Researcher: What is the starting design, and how does it sit on its target?

The target, a PqqD family protein from Bacteroidota, possibly a single domain of it: MRLKRKLAISENGFIFDPTTGESFSTNNEGIEIIQLLNQQKSDEEIKKYFIENYDIDETGFERSYLDFVTTLRYFNLIEDEQN

The starting binder, a 124-residue nanobody: QVKLEESGGGSVQTGGSLRLTCAASGRTSSVKVVGWFRQAPGKEREFVSGIVLSNDLKGYADSVKGRFTISRDNAKNTVDLQMNSLKPEDTAIYYCAAMTRYSSFSAAERYDYWGQGTQVTVSS

Here is the predicted structure of the unmutated complex.
């Protein structure tokens, strides 16, 4: 799973879709997820990053991450990787 | 049922600022997205901004990006639209709306509940 290649992503995690003219932003956790997705990190790499750098439990992060990427998908900001 | 009420509208000069508030009451736990739309006389209602309440994902129409900021206050069950650098083209009735199932921010037909609207007038 990755951000759509057409999106413009700032260092602060601001997303611009040039095909629709729409802009997107989020909170600090979402910004880090967006930045890691923009670096093409896998779901497992992103989970590992958060568990290693924050005092959070694995199950709690997995639920929050799933919710966030689900909303990105509904808002047409991500595409599934083809393997 | 969800009730939405807008406040904070008014008249300002070009370059001014206003802050709109959308207050939600009733069965607000079912609300997933809050959006702001606007309608100028003789024009179609258009999307302005939206926010996903669970994770703070926000969207903005191109015409308002960099000038408007959407935010929420869970404790007050409110969603605010801070409007800076206002232009005469921003003159419209502003509506807040709520969606109980995810869809795109701009899909007005997918919003289940609507407020009555608040007038914003920007004079030159």
């Amino acid at each position: 799973m990755r951000l759509k290649r057409k999106l413009a992503i700032s260092e602060n995690g601001f997303i611009f879709d040039p095909t629709t003219g729409e802009s997107f932003s989020t909170n600090n956790e979402g910004i880090e997820i967006i930045q890691l997705l923009n670096q093409q990190k896998s779901d497992e790499e992103i989970k590992k990053y958060f568990i290693e750098n924050y005092d959070i439990d694995e199950t709690g992060f997995e639920r929050s991450y799933l919710d966030f990427v689900t909303t990105l998908r509904y808002f047409n900001l991500i595409e599934d990787e083809q393997n | 049922q969800v009730k939405l009420e807008e406040s904070g509208g008014g008249s300002v000069q070009t370059g001014g600022s206003l802050r709109l508030t959308c207050a939600a009451s009733g069965r607000t736990s079912s609300v997933k997205v809050v959006g702001w739309f606007r309608q100028a006389p003789g024009k179609e209602r258009e999307f302005v901004s939206g926010i996903v309440l669970s994770n703070d994902l926000k969207g903005y129409a191109d015409s308002v990006k960099g000038r408007f900021t959407i935010s929420r206050d869970n404790a007050k069950n409110t969603v605010d639209l801070q409007m800076n650098s206002l232009k005469p083209e921003d003159t419209a009735i502003y509506y807040c709306a709520a969606m109980t199932r995810y869809s795109s921010f701009s899909a007005a037909e997918r919003y289940d509940y609507w407020g009555q609207g608040t007038q914003v007038t920007v004079s030159s």

Modeller: The predictions find no reliable placement for it on the target. All structures and binding effects here are computed, and would need experiments to confirm them. Numbering runs sequentially along each chain, without an antibody scheme. Every mutation is in the binder, and each mutant is compared with the template, the best design so far.

Researcher: Does the p.Lys58Asn + p.Ser103Asp mutant hold the target more tightly?

Modeller: Seemingly yes: predicted binding improves, and this becomes the template. A defined pose appears, with Asn58 in CDR2 pairing backbone to backbone with target Ser25, as neighbouring strands do. Its short amide side chain also rests against Ser25 and hydrogen-bonds to that residue's backbone. Asp103 in CDR3 only grazes target Phe75. The contacts point towards Asn58, but the two mutations arrive together and share the credit.

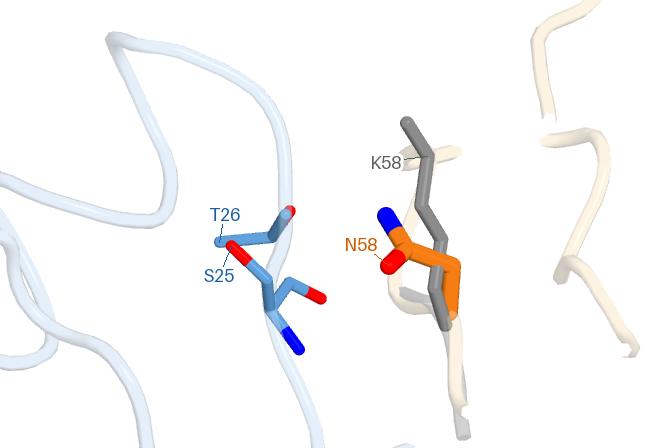
Close-up of p.Lys58Asn near target Ser25 and Thr26, with the old side chain in gray, the new one in orange and target residues in blue. These views use one predicted model apiece and draw its polar contacts as dashes; the description keeps to bonds found in a majority of the models.

Researcher: Which way does binding move with p.Asp56Phe?

Modeller: Sharply downward, by prediction. Asp56 in CDR2 lies against Asn27 in a target loop and hydrogen-bonds to it. A phenyl ring is bulkier and cannot make that bond, which may be why the mutant has no dependable pose.

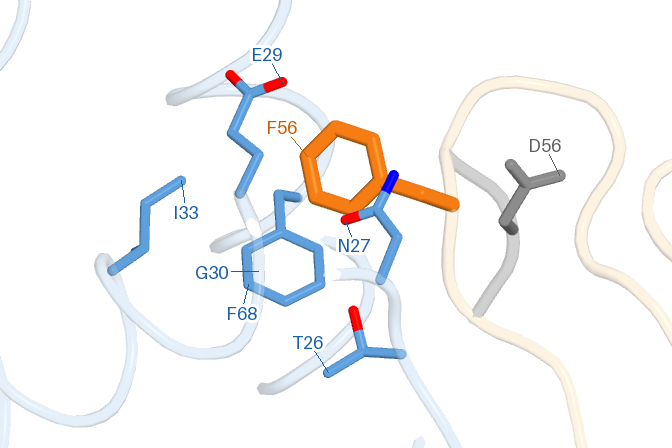
Close-up of p.Asp56Phe near target Thr26, Asn27 and Phe68.

Researcher: Is p.Asn55Ser + p.Asp56Val affinity-enhancing, affinity-reducing or neutral?

Modeller: Strongly affinity-reducing in the model. Asn55 in CDR2 bridges two parts of the target: it makes backbone hydrogen bonds with the loop at Thr26 and Asn27, bonds to Asp67 and Thr71 on a helix, and leans on Phe68. Serine may be too short for that, while valine lacks the polar group Asp56 offers Asn27. Either could account for the pose becoming uncertain.

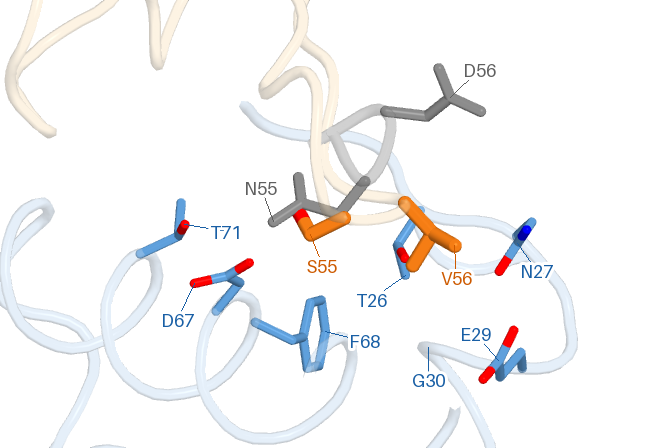
Close-up of p.Asn55Ser + p.Asp56Val near target Asn27, Asp67, Phe68 and Thr71.

Researcher: Does p.Tyr102Ala make the binder stickier?

Modeller: Yes, it is predicted to be much stickier, and becomes the template. Tyr102 in CDR3 hydrogen-bonds to target Asp67 and lies against Tyr74, whereas alanine just brushes Tyr74 and Phe75. Those lost contacts do not explain a gain. Perhaps removing the large ring lets the rest of the binder settle better against the helix.

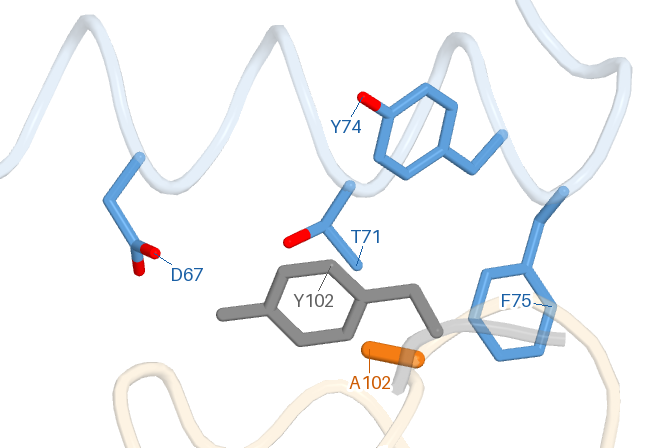
Close-up of p.Tyr102Ala near target Asp67, Thr71, Tyr74 and Phe75.

Researcher: Would p.Ser54Gly + p.Asn58Lys + p.Asp103Tyr outcompete the template?

Modeller: No, it is expected to lose badly, and it has no settled pose. Glycine removes the CDR2 hydroxyl with which Ser54 bonds to target Asp67. Lysine restores the long, charged starting residue beside target Ser25, and tyrosine adds bulk where Asp103 now rests on target Tyr74. The blame cannot be divided among them.

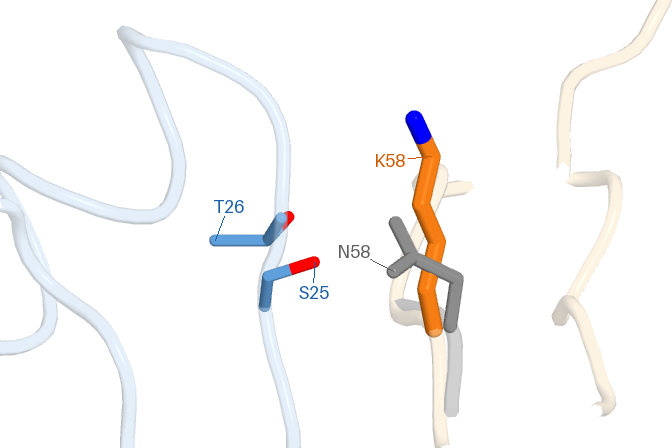
Close-up of p.Asn58Lys near target Ser25 and Thr26.

Researcher: Does the p.Phe105Gln mutant grip more tightly?

Modeller: Seemingly not; its predicted grip loosens greatly. Phe105 in CDR3 nestles against target Phe24 and Phe75, forming an aromatic cluster that spans strand and helix. Polar glutamine is a poor substitute among those rings, a likely reason the binder can no longer be placed reliably.

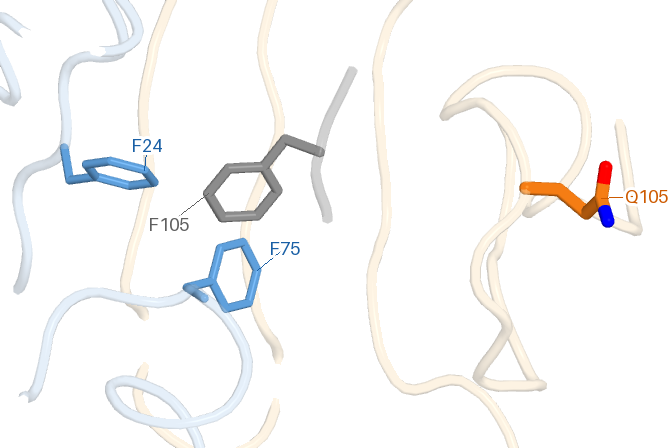
Close-up of p.Phe105Gln, laid onto the template's pose, near target Phe24 and Phe75.

Researcher: What is the direction of any change with p.Gly59Ala?

Modeller: Essentially no change is predicted, so the template stays. Gly59 in CDR2 skims target Ser23, and alanine adds a faint touch on Phe24. There appears to be room for a methyl group, but little reward for it.

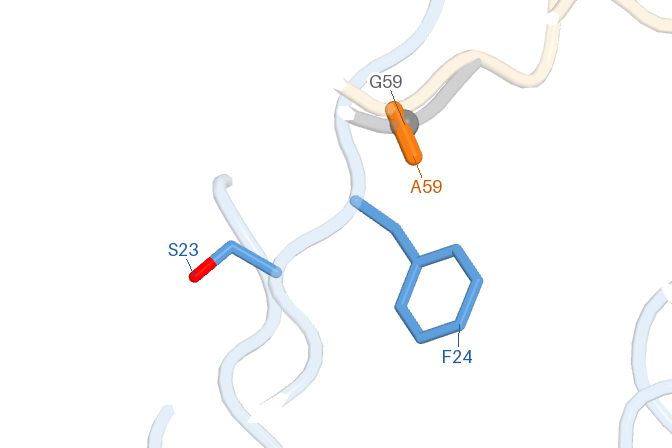
Close-up of p.Gly59Ala near target Ser23 and Phe24.

Researcher: How would you categorise p.Val31Ile + p.Gly59Ala + p.Thr100Lys?

Modeller: As affinity-enhancing in the prediction, and all three mutations pass into the template. Ala59 again lightly meets target Ser23 and Phe24. Position 31 in CDR1 and position 100 in CDR3 make no lasting contact with the target, before or after, so the contacts leave the gain unexplained. Since Ala59 alone is neutral, the gain presumably involves Ile31, Lys100 or both, perhaps through the shape of the binder's loops.

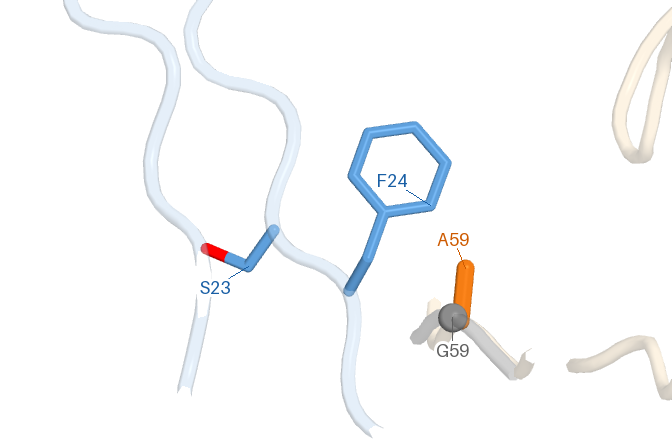
Close-up of p.Gly59Ala near target Ser23 and Phe24.

Researcher: Is the binder stickier with p.Leu57Met + p.Ala102Leu + p.Phe105Glu?

Modeller: No, it is modelled as far less sticky, with no trustworthy pose. Leu57 in CDR2 fills a hydrophobic patch formed by target Phe24, Leu72 and Phe75, and methionine changes the shape of that fit. Leucine enlarges position 102 beside the helix, and glutamate puts a charge into the aromatic cluster. The result with Gln105 makes Glu105 a natural suspect, though this mutant does not isolate it.

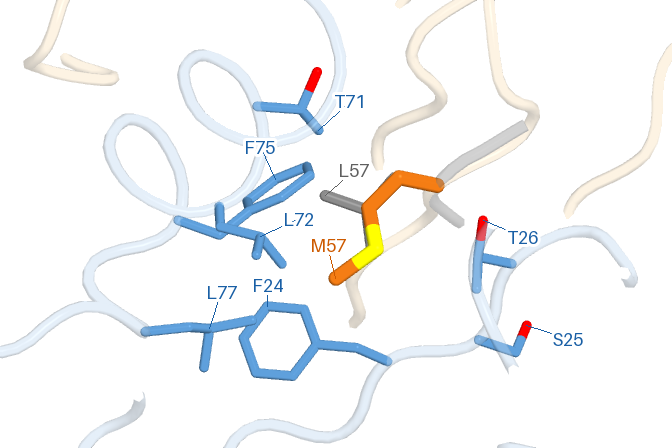
Close-up of p.Leu57Met near target Phe24, Leu72 and Phe75.

Researcher: Would p.Leu57Val + p.Ala102Trp + p.Asp103Leu beat the template to the target?

Modeller: No, the prediction puts it far behind and leaves its position unresolved. Valine may fall short of the patch Leu57 fills. Tryptophan puts a large ring where Ala102 just reaches target Thr71, Tyr74 and Phe75, and leucine removes the charge beside target Tyr74. Any of these might contribute.

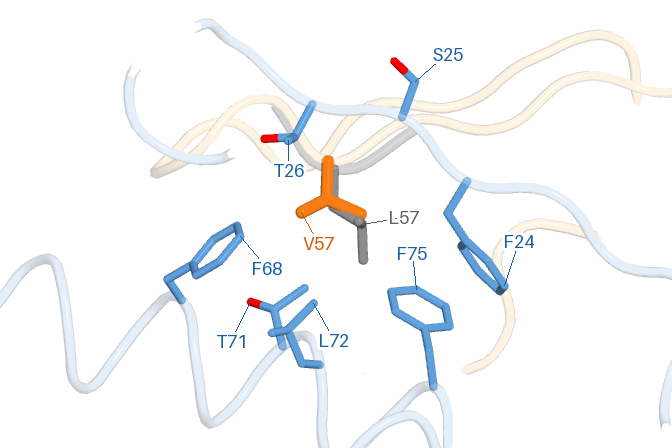
Close-up of p.Leu57Val near target Phe24, Leu72 and Phe75.

Researcher: Does p.Leu57His tighten the hold?

Modeller: Seemingly not; the computed hold is much weaker, and no clear pose remains. Here position 57 changes alone. Histidine's flat, polar ring probably suits target Phe24, Leu72 and Phe75 less well than leucine's branched hydrocarbon, since burying its nitrogens without partners is costly.

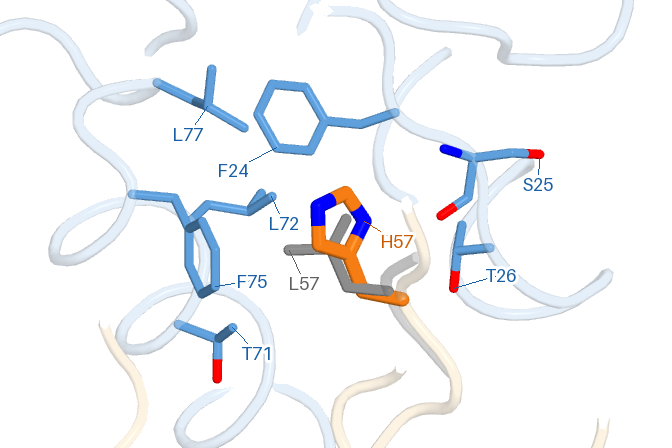
Close-up of p.Leu57His, laid onto the template's pose, near target Phe24, Leu72 and Phe75.

Researcher: Does binding go up or down with p.Asn55Val + p.Ser104Lys?

Modeller: Predicted binding goes steeply down, and the placement becomes doubtful. Valine has no polar side chain to maintain Asn55's hydrogen bonds with target Asp67 and Thr71. Lysine brings length and charge to CDR3 where Ser104 grazes target Phe75. Both are plausible liabilities, and their effects cannot be separated.

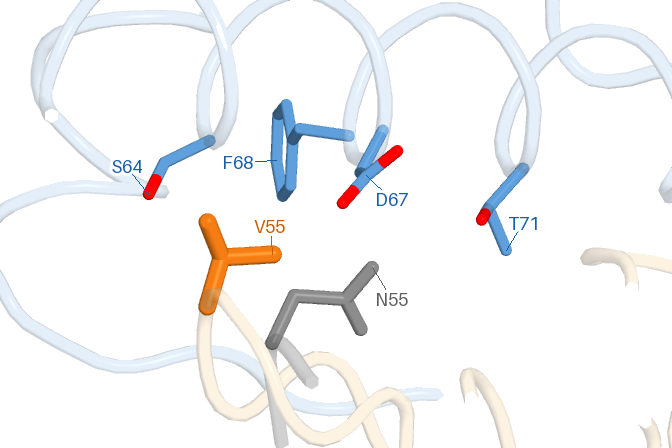
Close-up of p.Asn55Val near target Asp67, Phe68 and Thr71.

Researcher: Which affinity category fits p.Asn58Met + p.Ala102Tyr?

Modeller: Affinity-reducing, and heavily so in the model, although the binder still docks. Met58 keeps the backbone pairing with target Ser25 and lies against Ser25 and Thr26, but loses asparagine's additional hydrogen bond. Tyr102 regains its bond to target Asp67 and presses on Thr71 and Tyr74. The drop fits the earlier preference for Ala102, though Met58 may contribute too. A broader set of contacts need not make a better design.

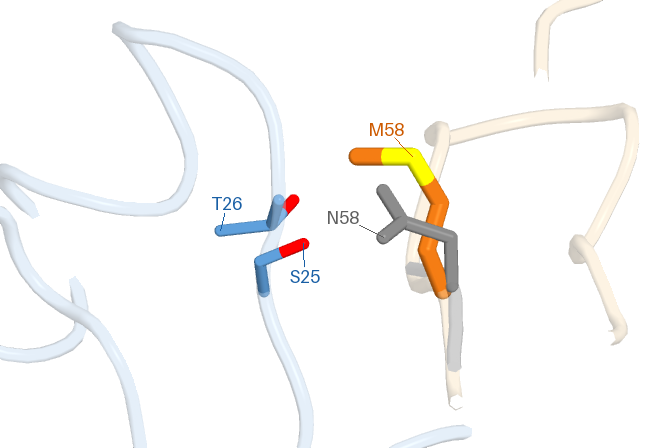
Close-up of p.Asn58Met near target Ser25 and Thr26.

Researcher: Does p.Ala59Val add stickiness?

Modeller: No, it is predicted to be much less sticky, without a stable placement. Ala59 sits lightly against target Ser23 and Phe24, right next to the backbone pairing at position 58. As glycine and alanine both fit, valine's branched side chain may crowd the target strand.

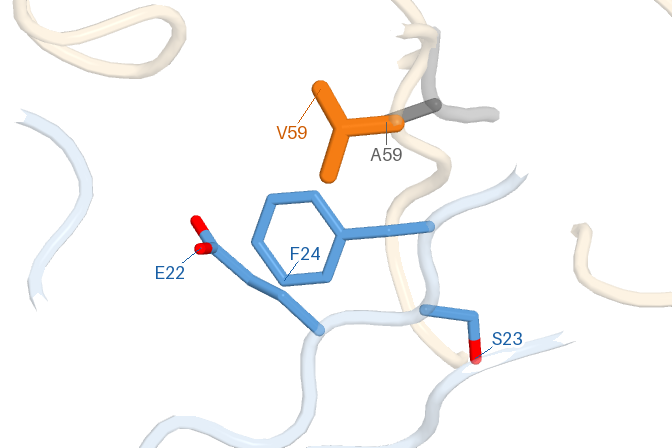
Close-up of p.Ala59Val near target Glu22, Ser23 and Phe24.

Researcher: Would the p.Ser104Leu mutant outcompete the template?

Modeller: No, it is expected to lose by a wide margin. The binder still docks, and leucine makes only the same glancing contact with target Phe75 as serine, so the contacts do not account for the loss. The larger side chain might disturb CDR3 between Asp103 and Phe105.

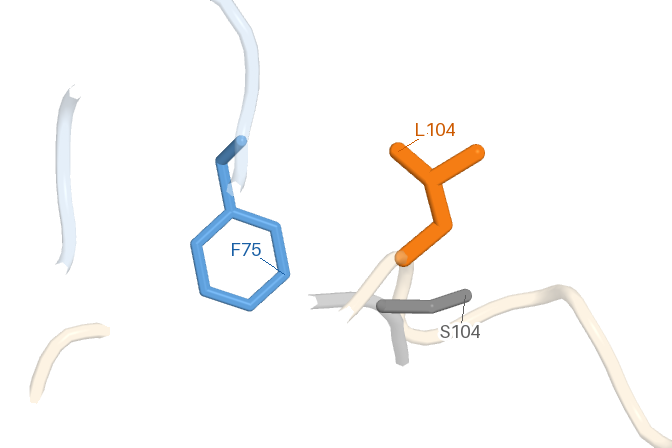
Close-up of p.Ser104Leu near target Phe75.

Researcher: Does the p.Asn58Ala mutant hold on more firmly?

Modeller: Seemingly not; its modelled grip is far looser. Alanine preserves the backbone pairing with target Ser25, but gives up the side chain's hydrogen bond and close fit there. Elsewhere, binder Tyr60 gains a backbone pairing with target Ser23, while framework Lys65 loses its hydrogen bond to that residue. This suggests that backbone pairing is not enough, and that asparagine's side chain helps position CDR2 along the strand.

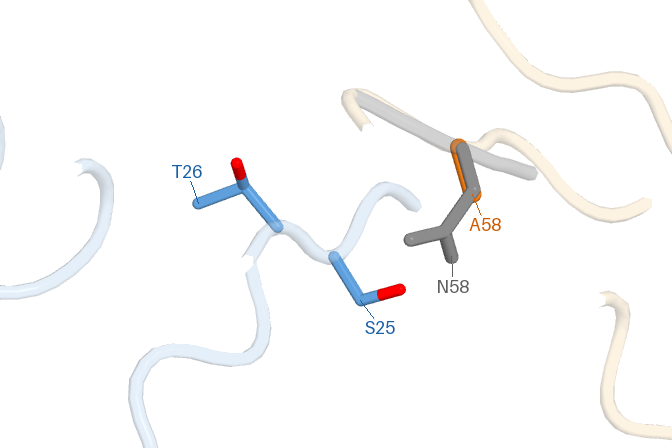
Close-up of p.Asn58Ala near target Ser25 and Thr26.

Researcher: In which direction does p.Val52Ala + p.Asn58Ser + p.Ala102Asn shift binding?

Modeller: Far downward, according to the prediction, and the pose is no longer well defined. Val52 in CDR2 rests on target Thr71 and Phe75, where alanine could leave a gap. Serine may not reach the Ser25 backbone as Asn58 does, and Asn102 is larger and more polar than the alanine beside the helix. No single mutation can be held responsible.

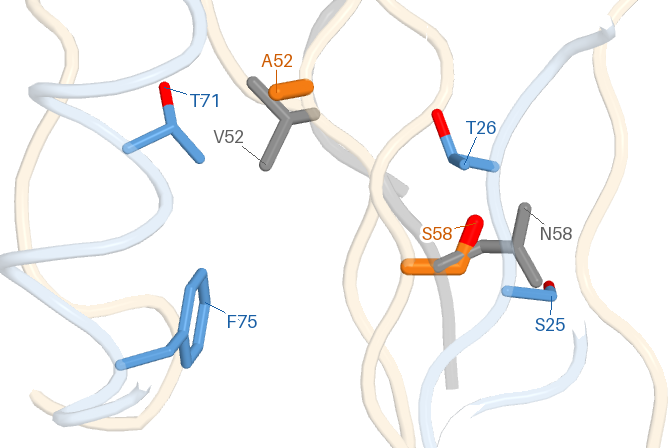
Close-up of p.Asn58Ser + p.Val52Ala near target Ser25, Thr26, Thr71 and Phe75.

Researcher: Which design comes out best overall?

Modeller: The one carrying p.Val31Ile + p.Lys58Asn + p.Gly59Ala + p.Thr100Lys + p.Tyr102Ala + p.Ser103Asp. It is predicted to bind far better than the starting design, and its modelled interface is well defined.

Its sequence: QVKLEESGGGSVQTGGSLRLTCAASGRTSSIKVVGWFRQAPGKEREFVSGIVLSNDLNAYADSVKGRFTISRDNAKNTVDLQMNSLKPEDTAIYYCAAMKRADSFSAAERYDYWGQGTQVTVSS

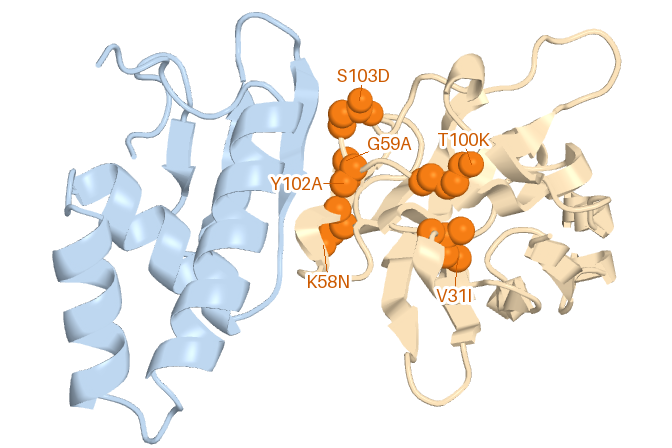
The whole final complex, with the target in pale blue, the binder in pale orange and the side chains that differ from the start as orange spheres.

Researcher: What does this target want from a binder?

Modeller: The predictions favor a hydrophobic centre bordered by short polar side chains, mostly supplied by CDR2. Binder Leu57 and Phe105 cover target Phe24 and Phe75, with Leu57 also reaching Leu72, and Val52 resting on Thr71 and Phe75. Around them, binder Asn58 pairs with the target strand at Ser25, Asp56 bonds to Asn27, and Asn55 links Thr26 to Asp67 and Thr71. Binder Ser54 also bonds to Asp67, Lys65 bonds to Ser23, and Asp103 lies against Tyr74.

The evidence is clearest for keeping Asp56, Leu57, Asn58 and Phe105, each of which is changed alone; positions 52, 54, 55 and 103 change only in combinations. The predictions also favor small residues at the margins: glycine or alanine at 59, alanine at 102 and serine at 104. Ile31 and Lys100 are worth retaining together, though their role is unclear. They disfavor polar replacements in the hydrophobic centre, nonpolar replacements for the hydrogen-bonding side chains of CDR2, and added bulk at 59, 102 or 104.